# Tuning a minibinder against a bacterial DUF523 protein

Our target is a bacterial DUF523 domain-containing protein: MTTKKIICSACLLGVPCRYDGESKPDKKVLKLLKKEILIPVCPEQLGGLRTPREPAEQKGKKVITVSGKDITKHFQKGAKEVLKVANIFGVKKAILKQRSPSCGNGQIYDGTFSKQIIKGDGITTKFLKKNGIKVLSEEDL

Our starting design is a minibinder of 63 residues: MTEEEIEEIKKLVEKVSKEASKRGEGRSMKSMAEIMNYMFKNGEVSKSEAKAYLEFHLKAFKQ

Computed backbone of the complex, before any changes:
């Protein structure tokens, strides 16, 4: 029987990979380490973006930084790289950071940088779902 | 696992850390590489899985 490995947004495990160089360790995610193997990923770094970096939000089909730079290609590359990691480890499930432009699951910011939430998925979340991977957020635990 | 396997993965972790430092991004990439090394040493992932993960992170630095 295959060991259940789960992809997890690295910031939820305490890795300081968020755009501002901080982490967002999550108590419920950290408790899962007792029973699950959590493979850390940061799709934005795998897509070639630095840490720290400008905050970004999805606007339509694009991902735009607060200064107006279009970084959609970086987000798309990151999603593809996360899927490759998922395939290496035989992952069928991911726990990704809610409201992230890469990782949000049902909730994202609306592209106005005003903390307005809309229905939608992060770029990586969309791609993983299309490829048969179940996605949860830390808020679904 | 053999001492040679442990040393091989350790060298990859050091390479990821070195490349991340060249770009000023050492903290987060080093943390992820160290987590992967921990999983490998505890038998949670195979050598081939750990190696592939670390190599993917090295590739990210090359754009």
């Amino acid at each position: 029987m295959t060991t259940k490995k789960i992809i997890c947004s690295a910031c939820l495990l305490g890795v300081p990979c968020r755009y501002d160089g901080e982490s967002k360790p999550d108590k419920k995610v950290l408790k899962l380490l007792k029973k699950e193997i959590l493979i850390p990923v940061c799709p934005e770094q795998l897509g070639g973006l630095r840490t720290p970096r400008e905050p970004a939000e999805q606007k339509g089909k694009k991902v735009i930084t607060v200064s107006g730079k279009d970084i959609t290609k970086h987000f798309q590359k990151g999603a593809k790289e996360v899927l490759k990691v998922a395939n290496i480890f035989g992952v069928k499930k991911a726990i990704l950071k809610q409201r992230s432009p890469s990782c949000g699951n049902g909730q994202i910011y609306d592209g106005t940088f005003s903390k307005q939430i809309i229905k939608g998925d992060g770029i990586t979340t969309k791609f993983l779902k299309k490829n048969g991977i179940k996605v949860l957020s830390e808020e679904d635990l | 696992m053999t001492e040679e396997e442990i040393e091989e993965i350790k060298k990859l972790v050091e390479k990821v850390s070195k490349e991340a430092s060249k770009r000023g991004e050492g903290r987060s990439m080093k943390s992820m590489a160290e987590i992967m090394n921990y999983m490998f040493k505890n038998g949670e992932v195979s050598k081939s899985e750990a190696k592939a993960y670390l190599e993917f992170h090295l590739k990210a630095f090359k754009q």

Let's walk across the site. The binder's second helix lies over a nonpolar patch formed by target V15, P16, I39 and P40. Its third helix meets target L46, V85, I88 and F89, with the target's K5 and K84 nearby. Where the binder's first helix turns into its second, it faces a more polar corner around target Q45 and R50.

However plausible they seem, all the structures and binding effects here are computed, not measured. We build each mutant on the best design so far, which we'll call the working design.

## 1. S31I

The predicted outcome of S31I is a gain in binding. In the binder's second helix, serine rests against target V15, whereas isoleucine reaches target P16 as well. A branched hydrocarbon probably covers this nonpolar surface better than a small hydroxyl-bearing side chain can. We carry I31 forward.

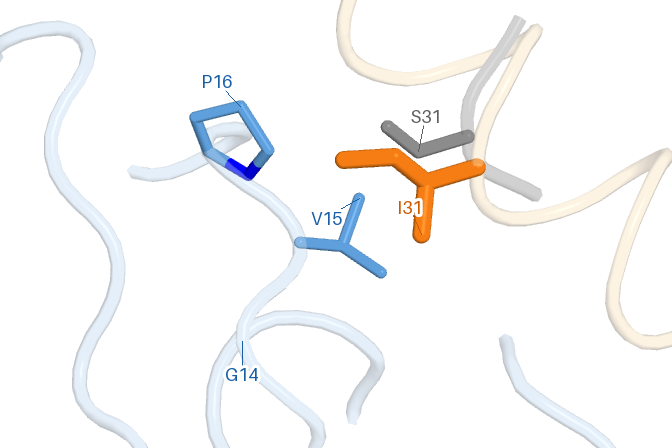
Here is S31I beside target G14, V15 and P16, with the old side chain gray, the new one orange and the target's residues blue. These views use one predicted model apiece and draw its polar contacts as dashes; a bond that most other predictions lack is treated as absent in the text.

## 2. A60V

With A60V, the binder is expected to grip the target better. This third-helix position touches target L46 before and after, and valine plausibly fills the space beside that leucine more fully. Elsewhere, binder M32 picks up target V41, and binder Y53 picks up target V85. V60 joins the working design.

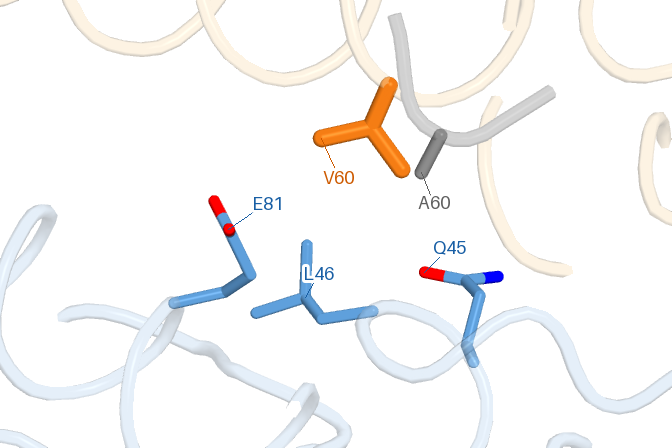
A60V is shown with target Q45, L46 and E81.

## 3. F61M

Set against the working design, F61M is modelled as a weaker binder. The ring, late in the third helix, lies against target Q45, while methionine finds no lasting partner. Binder E25 also loses its hydrogen bonds to target Q45 and T51, so the rigid ring may help organize that corner. We keep F61.

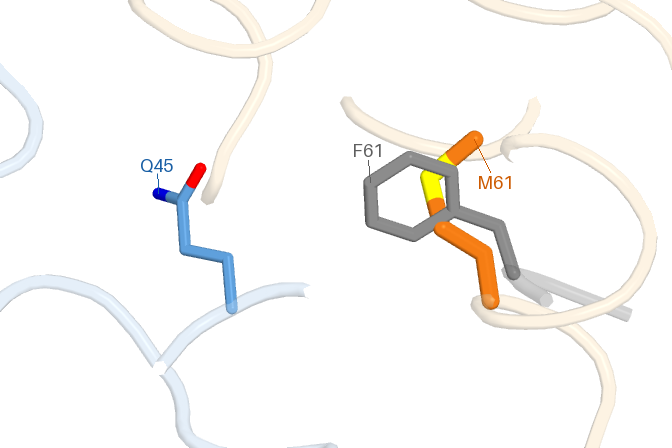
F61M is shown next to target Q45.

## 4. E49I and Y53T

For E49I with Y53T, the computed call is greatly weakened binding. In the working design's third helix, E49 forms a salt bridge with target K5. Binder Y53 nestles among target I39, P40, V85 and F89 and hydrogen-bonds to the P40 backbone.

The mutant cannot be placed reliably on the target, so we have no new contacts to read. Removing the charge, the ring or both could be responsible. We take neither mutation.

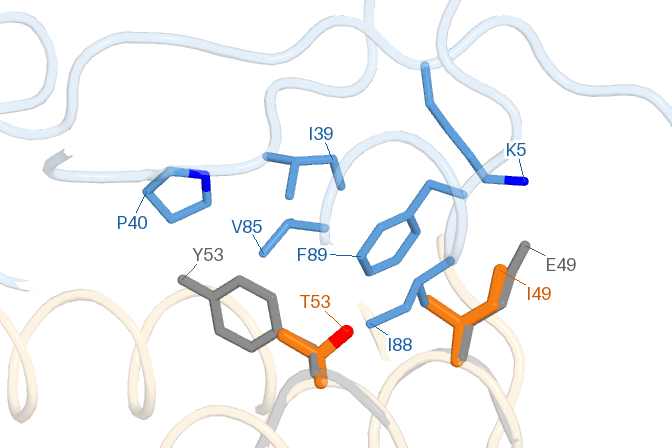
E49I and Y53T are laid onto the earlier design's pose, with target K5, I39, P40, V85, I88 and F89.

## 5. E25Y and S28Q

Here's the takeaway for E25Y with S28Q: predicted binding deteriorates. Both sit early in the second helix. Binder E25 hydrogen-bonds to target Q45 and T51, but tyrosine merely leans on target Q45 and R50. At binder position 28, glutamine trades serine's hydrogen bond with target Q45 for one with the target's P16 backbone. The lost polar links are a likely cost, though we can't divide the blame. Both mutations are dropped.

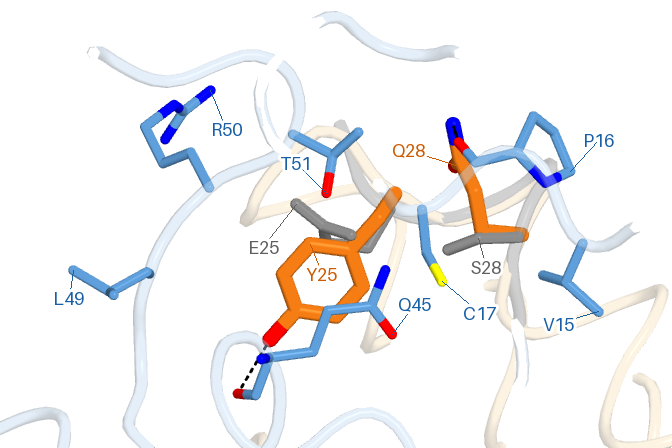
E25Y and S28Q appear among target V15, P16, C17, Q45, R50 and T51.

## 6. R23K

The computed outcome of R23K is no real change in binding. At the end of the first helix, the backbone of binder R23 hydrogen-bonds to target R50, which the lysine only grazes. That particular bond appears dispensable, at least with another long, positive side chain in place. R23 stays.

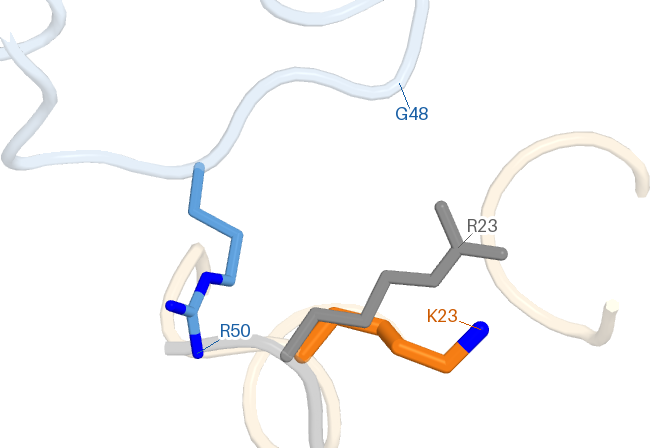
R23K is shown with target G48 and R50.

## 7. M39Y

With M39Y, the modelled grip is about the same. Methionine, in the second helix, touches target I39. Tyrosine shifts to target I37 and L38 and hydrogen-bonds to the L38 backbone. Meanwhile binder M32 lets go of target V41, and binder R23 loses its bond to target R50. Gains and losses may simply cancel, and we retain M39.

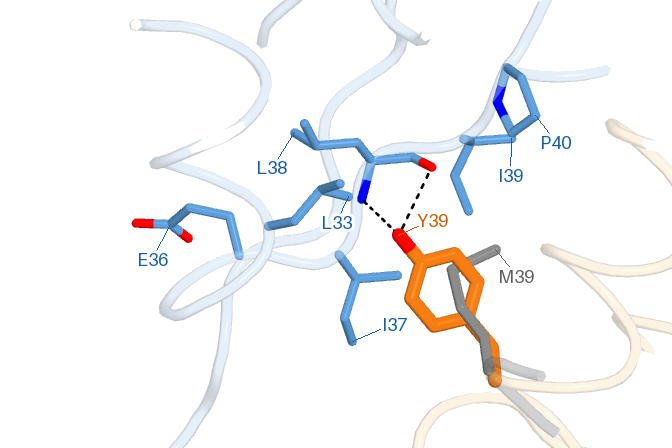
M39Y appears alongside target I37, L38, I39 and P40.

## 8. I35V

Compared with the working design, I35V is a weaker binder in the prediction. Either side chain reaches from the second helix to target P40, but valine is a carbon smaller and perhaps fits less snugly. Farther off, binder M39 parts from target I39, and binder E25 loses hydrogen bonds to target Q45 and T51. We stay with I35.

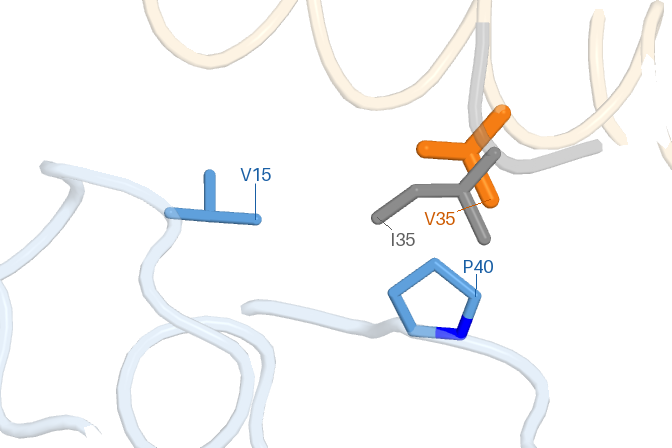
I35V is shown against target V15 and P40.

## 9. E49T

For E49T, the call is a large drop in predicted binding. Threonine still touches target F89, but it is short and neutral, and the salt bridge to target K5 disappears. Binder M36 and M39 also come away from target I39. This time position 49 changes alone, which suggests that the charge pair is an anchor and fits the earlier mutant containing E49I. E49 remains.

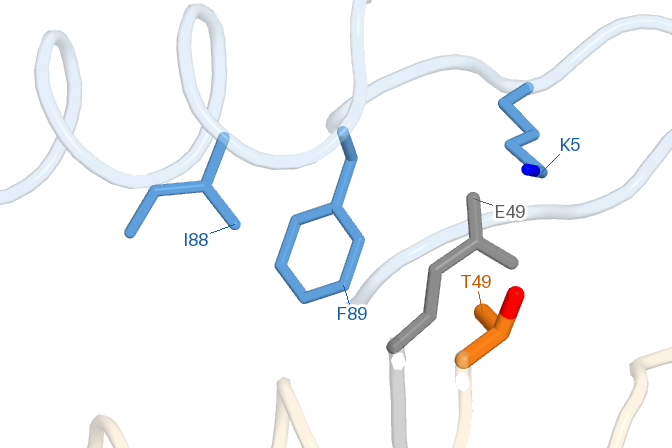
E49T appears with target K5, I88 and F89.

## 10. E44D

The message from E44D is that computed binding holds steady. This binder residue sits in the loop between the second and third helices, and either acid touches target I37. With no salt bridge to preserve, side-chain length seems to matter little. The working design is unchanged.

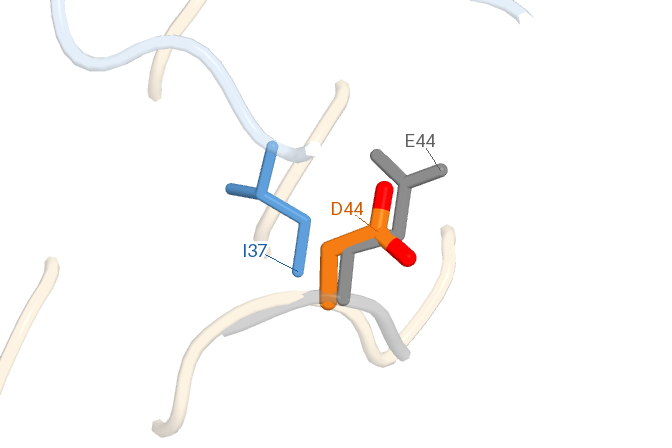
E44D is shown beside target I37.

## 11. G24A and V60L

The outcome of G24A with V60L is a heavy loss of predicted binding. Binder position 24, in a loop, only brushes target R50 and T51 either way, and binder L60 still meets target L46. Yet hydrogen bonds vanish from binder R23 to target R50, and from binder E25 to target Q45 and the T51 backbone.

The turn may need glycine's flexibility, or leucine may be too bulky; this pair cannot tell us which. We adopt neither.

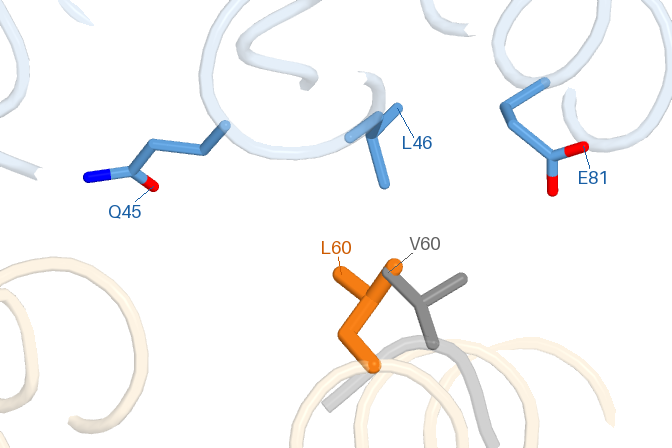
V60L appears with target Q45, L46 and E81.

## 12. K18R and E25N

With K18R and E25N, the binder is predicted to hold the target more tightly. Binder position 18, in the first helix, has no persistent target contact in either form. Binder N25 preserves glutamate's hydrogen bonds to target Q45 and T51 and adds one to the backbone of target L49. Nearby, binder R23 exchanges its bond with target R50 for a backbone-to-backbone bond with target T51.

Asparagine's amide can donate hydrogen bonds as well as accept them, which may suit this target loop. That makes N25 the likelier contributor, although neither mutation is tested alone. We carry both forward.

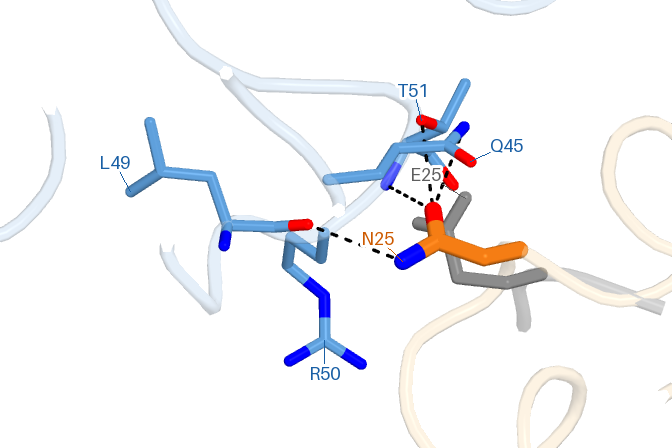
E25N is shown among target Q45, L49, R50 and T51.

## 13. F56L

Next to the updated working design, F56L is modelled as an equivalent binder. The third-helix phenylalanine lies across target E81, K84 and V85, and leucine retains K84 and V85. A sizeable nonpolar side chain seems sufficient here, aromatic or not. We leave F56 in place.

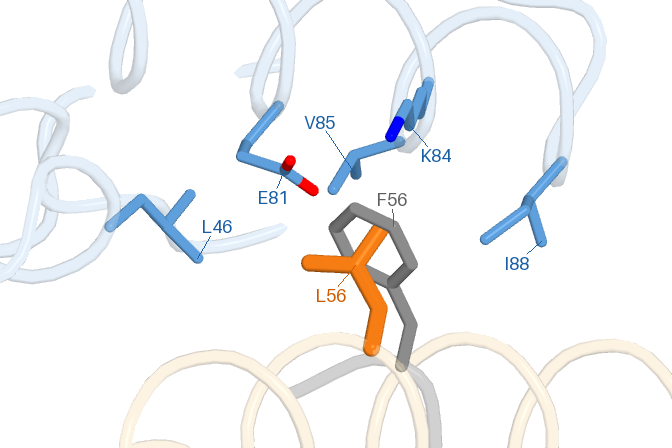
F56L appears with target L46, E81, K84, V85 and I88.

## 14. E44K and Y53F

For E44K with Y53F, the computed verdict is essentially unchanged binding. Binder position 44 still touches target I37 despite its reversed charge. Binder F53 stays against target I39, V85 and F89, but has no hydroxyl to bond with the target's P40 backbone. Unless the mutations offset each other, the ring matters more than that bond. Neither is kept.

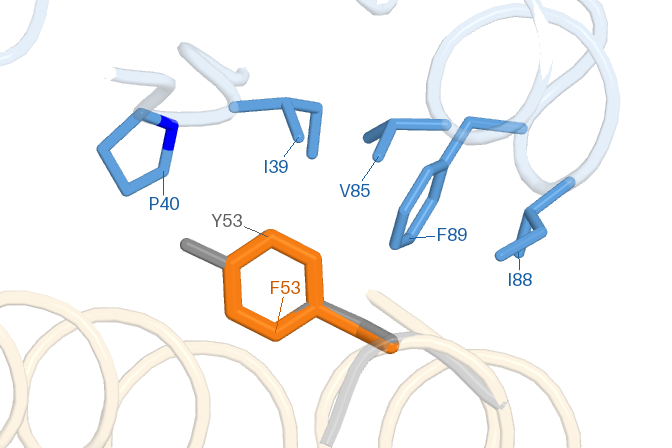
Y53F is shown among target I39, P40, V85, I88 and F89.

## 15. V60K

Here's what we take from V60K: predicted binding deteriorates sharply. Lysine gains a salt bridge to target E81, but it abandons target L46 and brings a positive charge close to target K84. Binder R23 also loses its backbone bond to target T51. Apparently the new salt bridge cannot pay for the lost packing and the repulsion. We hold on to V60.

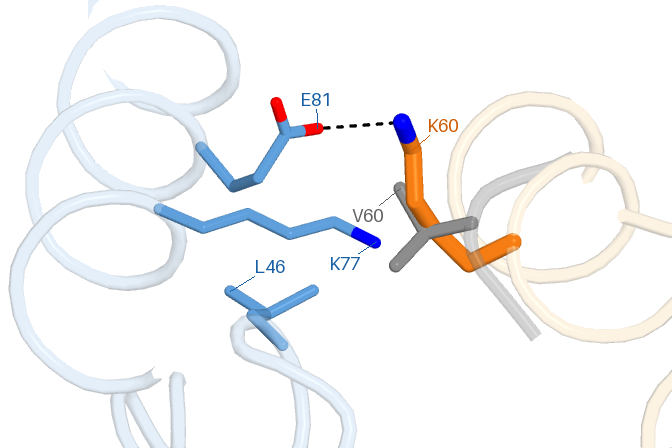
V60K appears beside target L46, K77 and E81.

## 16. R23E and H57F

The expected outcome of R23E with H57F is a large loss of binding. You might think glutamate would welcome target R50, yet it hardly reaches it, and binder R23's contact with target G48 and backbone bond with target T51 are gone. In the third helix, position 57 meets target L46 with either ring, while binder V60 and F61 lose target E81 and Q45, respectively. Either mutation could be unsettling the fit, and we discard both.

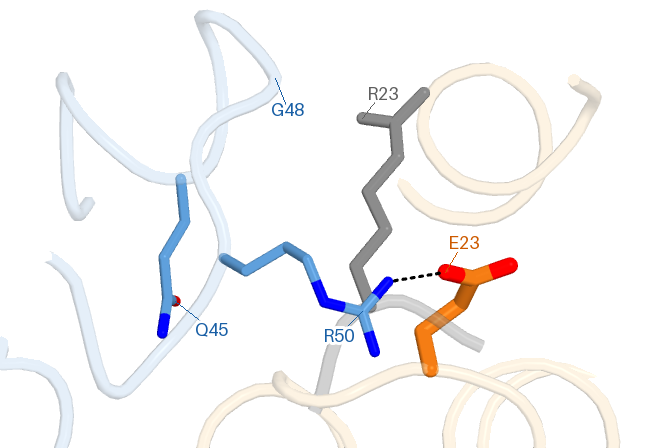
R23E is shown with target Q45, G48 and R50.

## What this target wants

Our best design carries K18R, E25N, S31I and A60V: MTEEEIEEIKKLVEKVSREASKRGNGRSMKIMAEIMNYMFKNGEVSKSEAKAYLEFHLKVFKQ

It is predicted to bind far better than the starting design, and its interface is modelled with confidence.

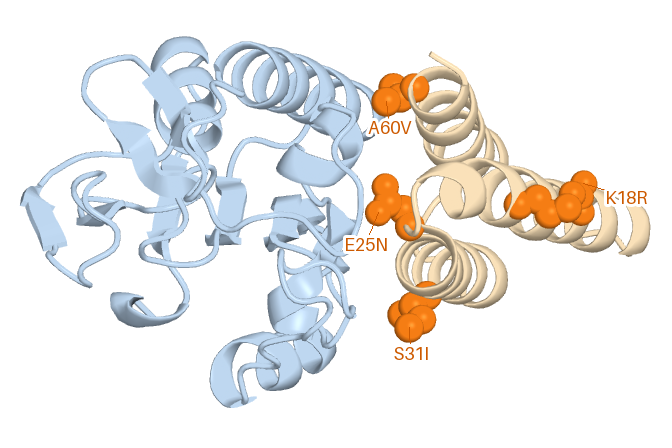
The whole final complex shows the target in pale blue and the binder in pale orange, with side chains that differ from the start as orange spheres.

So what do the predictions favor? First, they favor well-fitted nonpolar side chains: binder I31 over target V15 and P16, binder I35 on target P40, and binder V60 against target L46. Binder M32 and M36 share this surface but are never varied. A ring at binder position 53 seems to suit target I39, V85 and F89, and binder F61 is preferred to methionine beside target Q45.

Second, they favor particular polar partners. Binder E49 pairs with target K5, and binder N25, which arrives together with R18, hydrogen-bonds to target Q45, L49 and T51. There appears to be more freedom at binder positions 39, 44 and 56, and lysine can stand in at 23.

Finally, the predictions argue against removing the binder's acid at 49, shortening its I35 or putting lysine at 60. They also disfavor the pairs E49I with Y53T, E25Y with S28Q, G24A with V60L, and R23E with H57F, though individual blame remains open. Several mutants with weaker predicted binding lose hydrogen bonds near target Q45 and T51 even when the mutation lies elsewhere, so check that corner whenever you change the binder.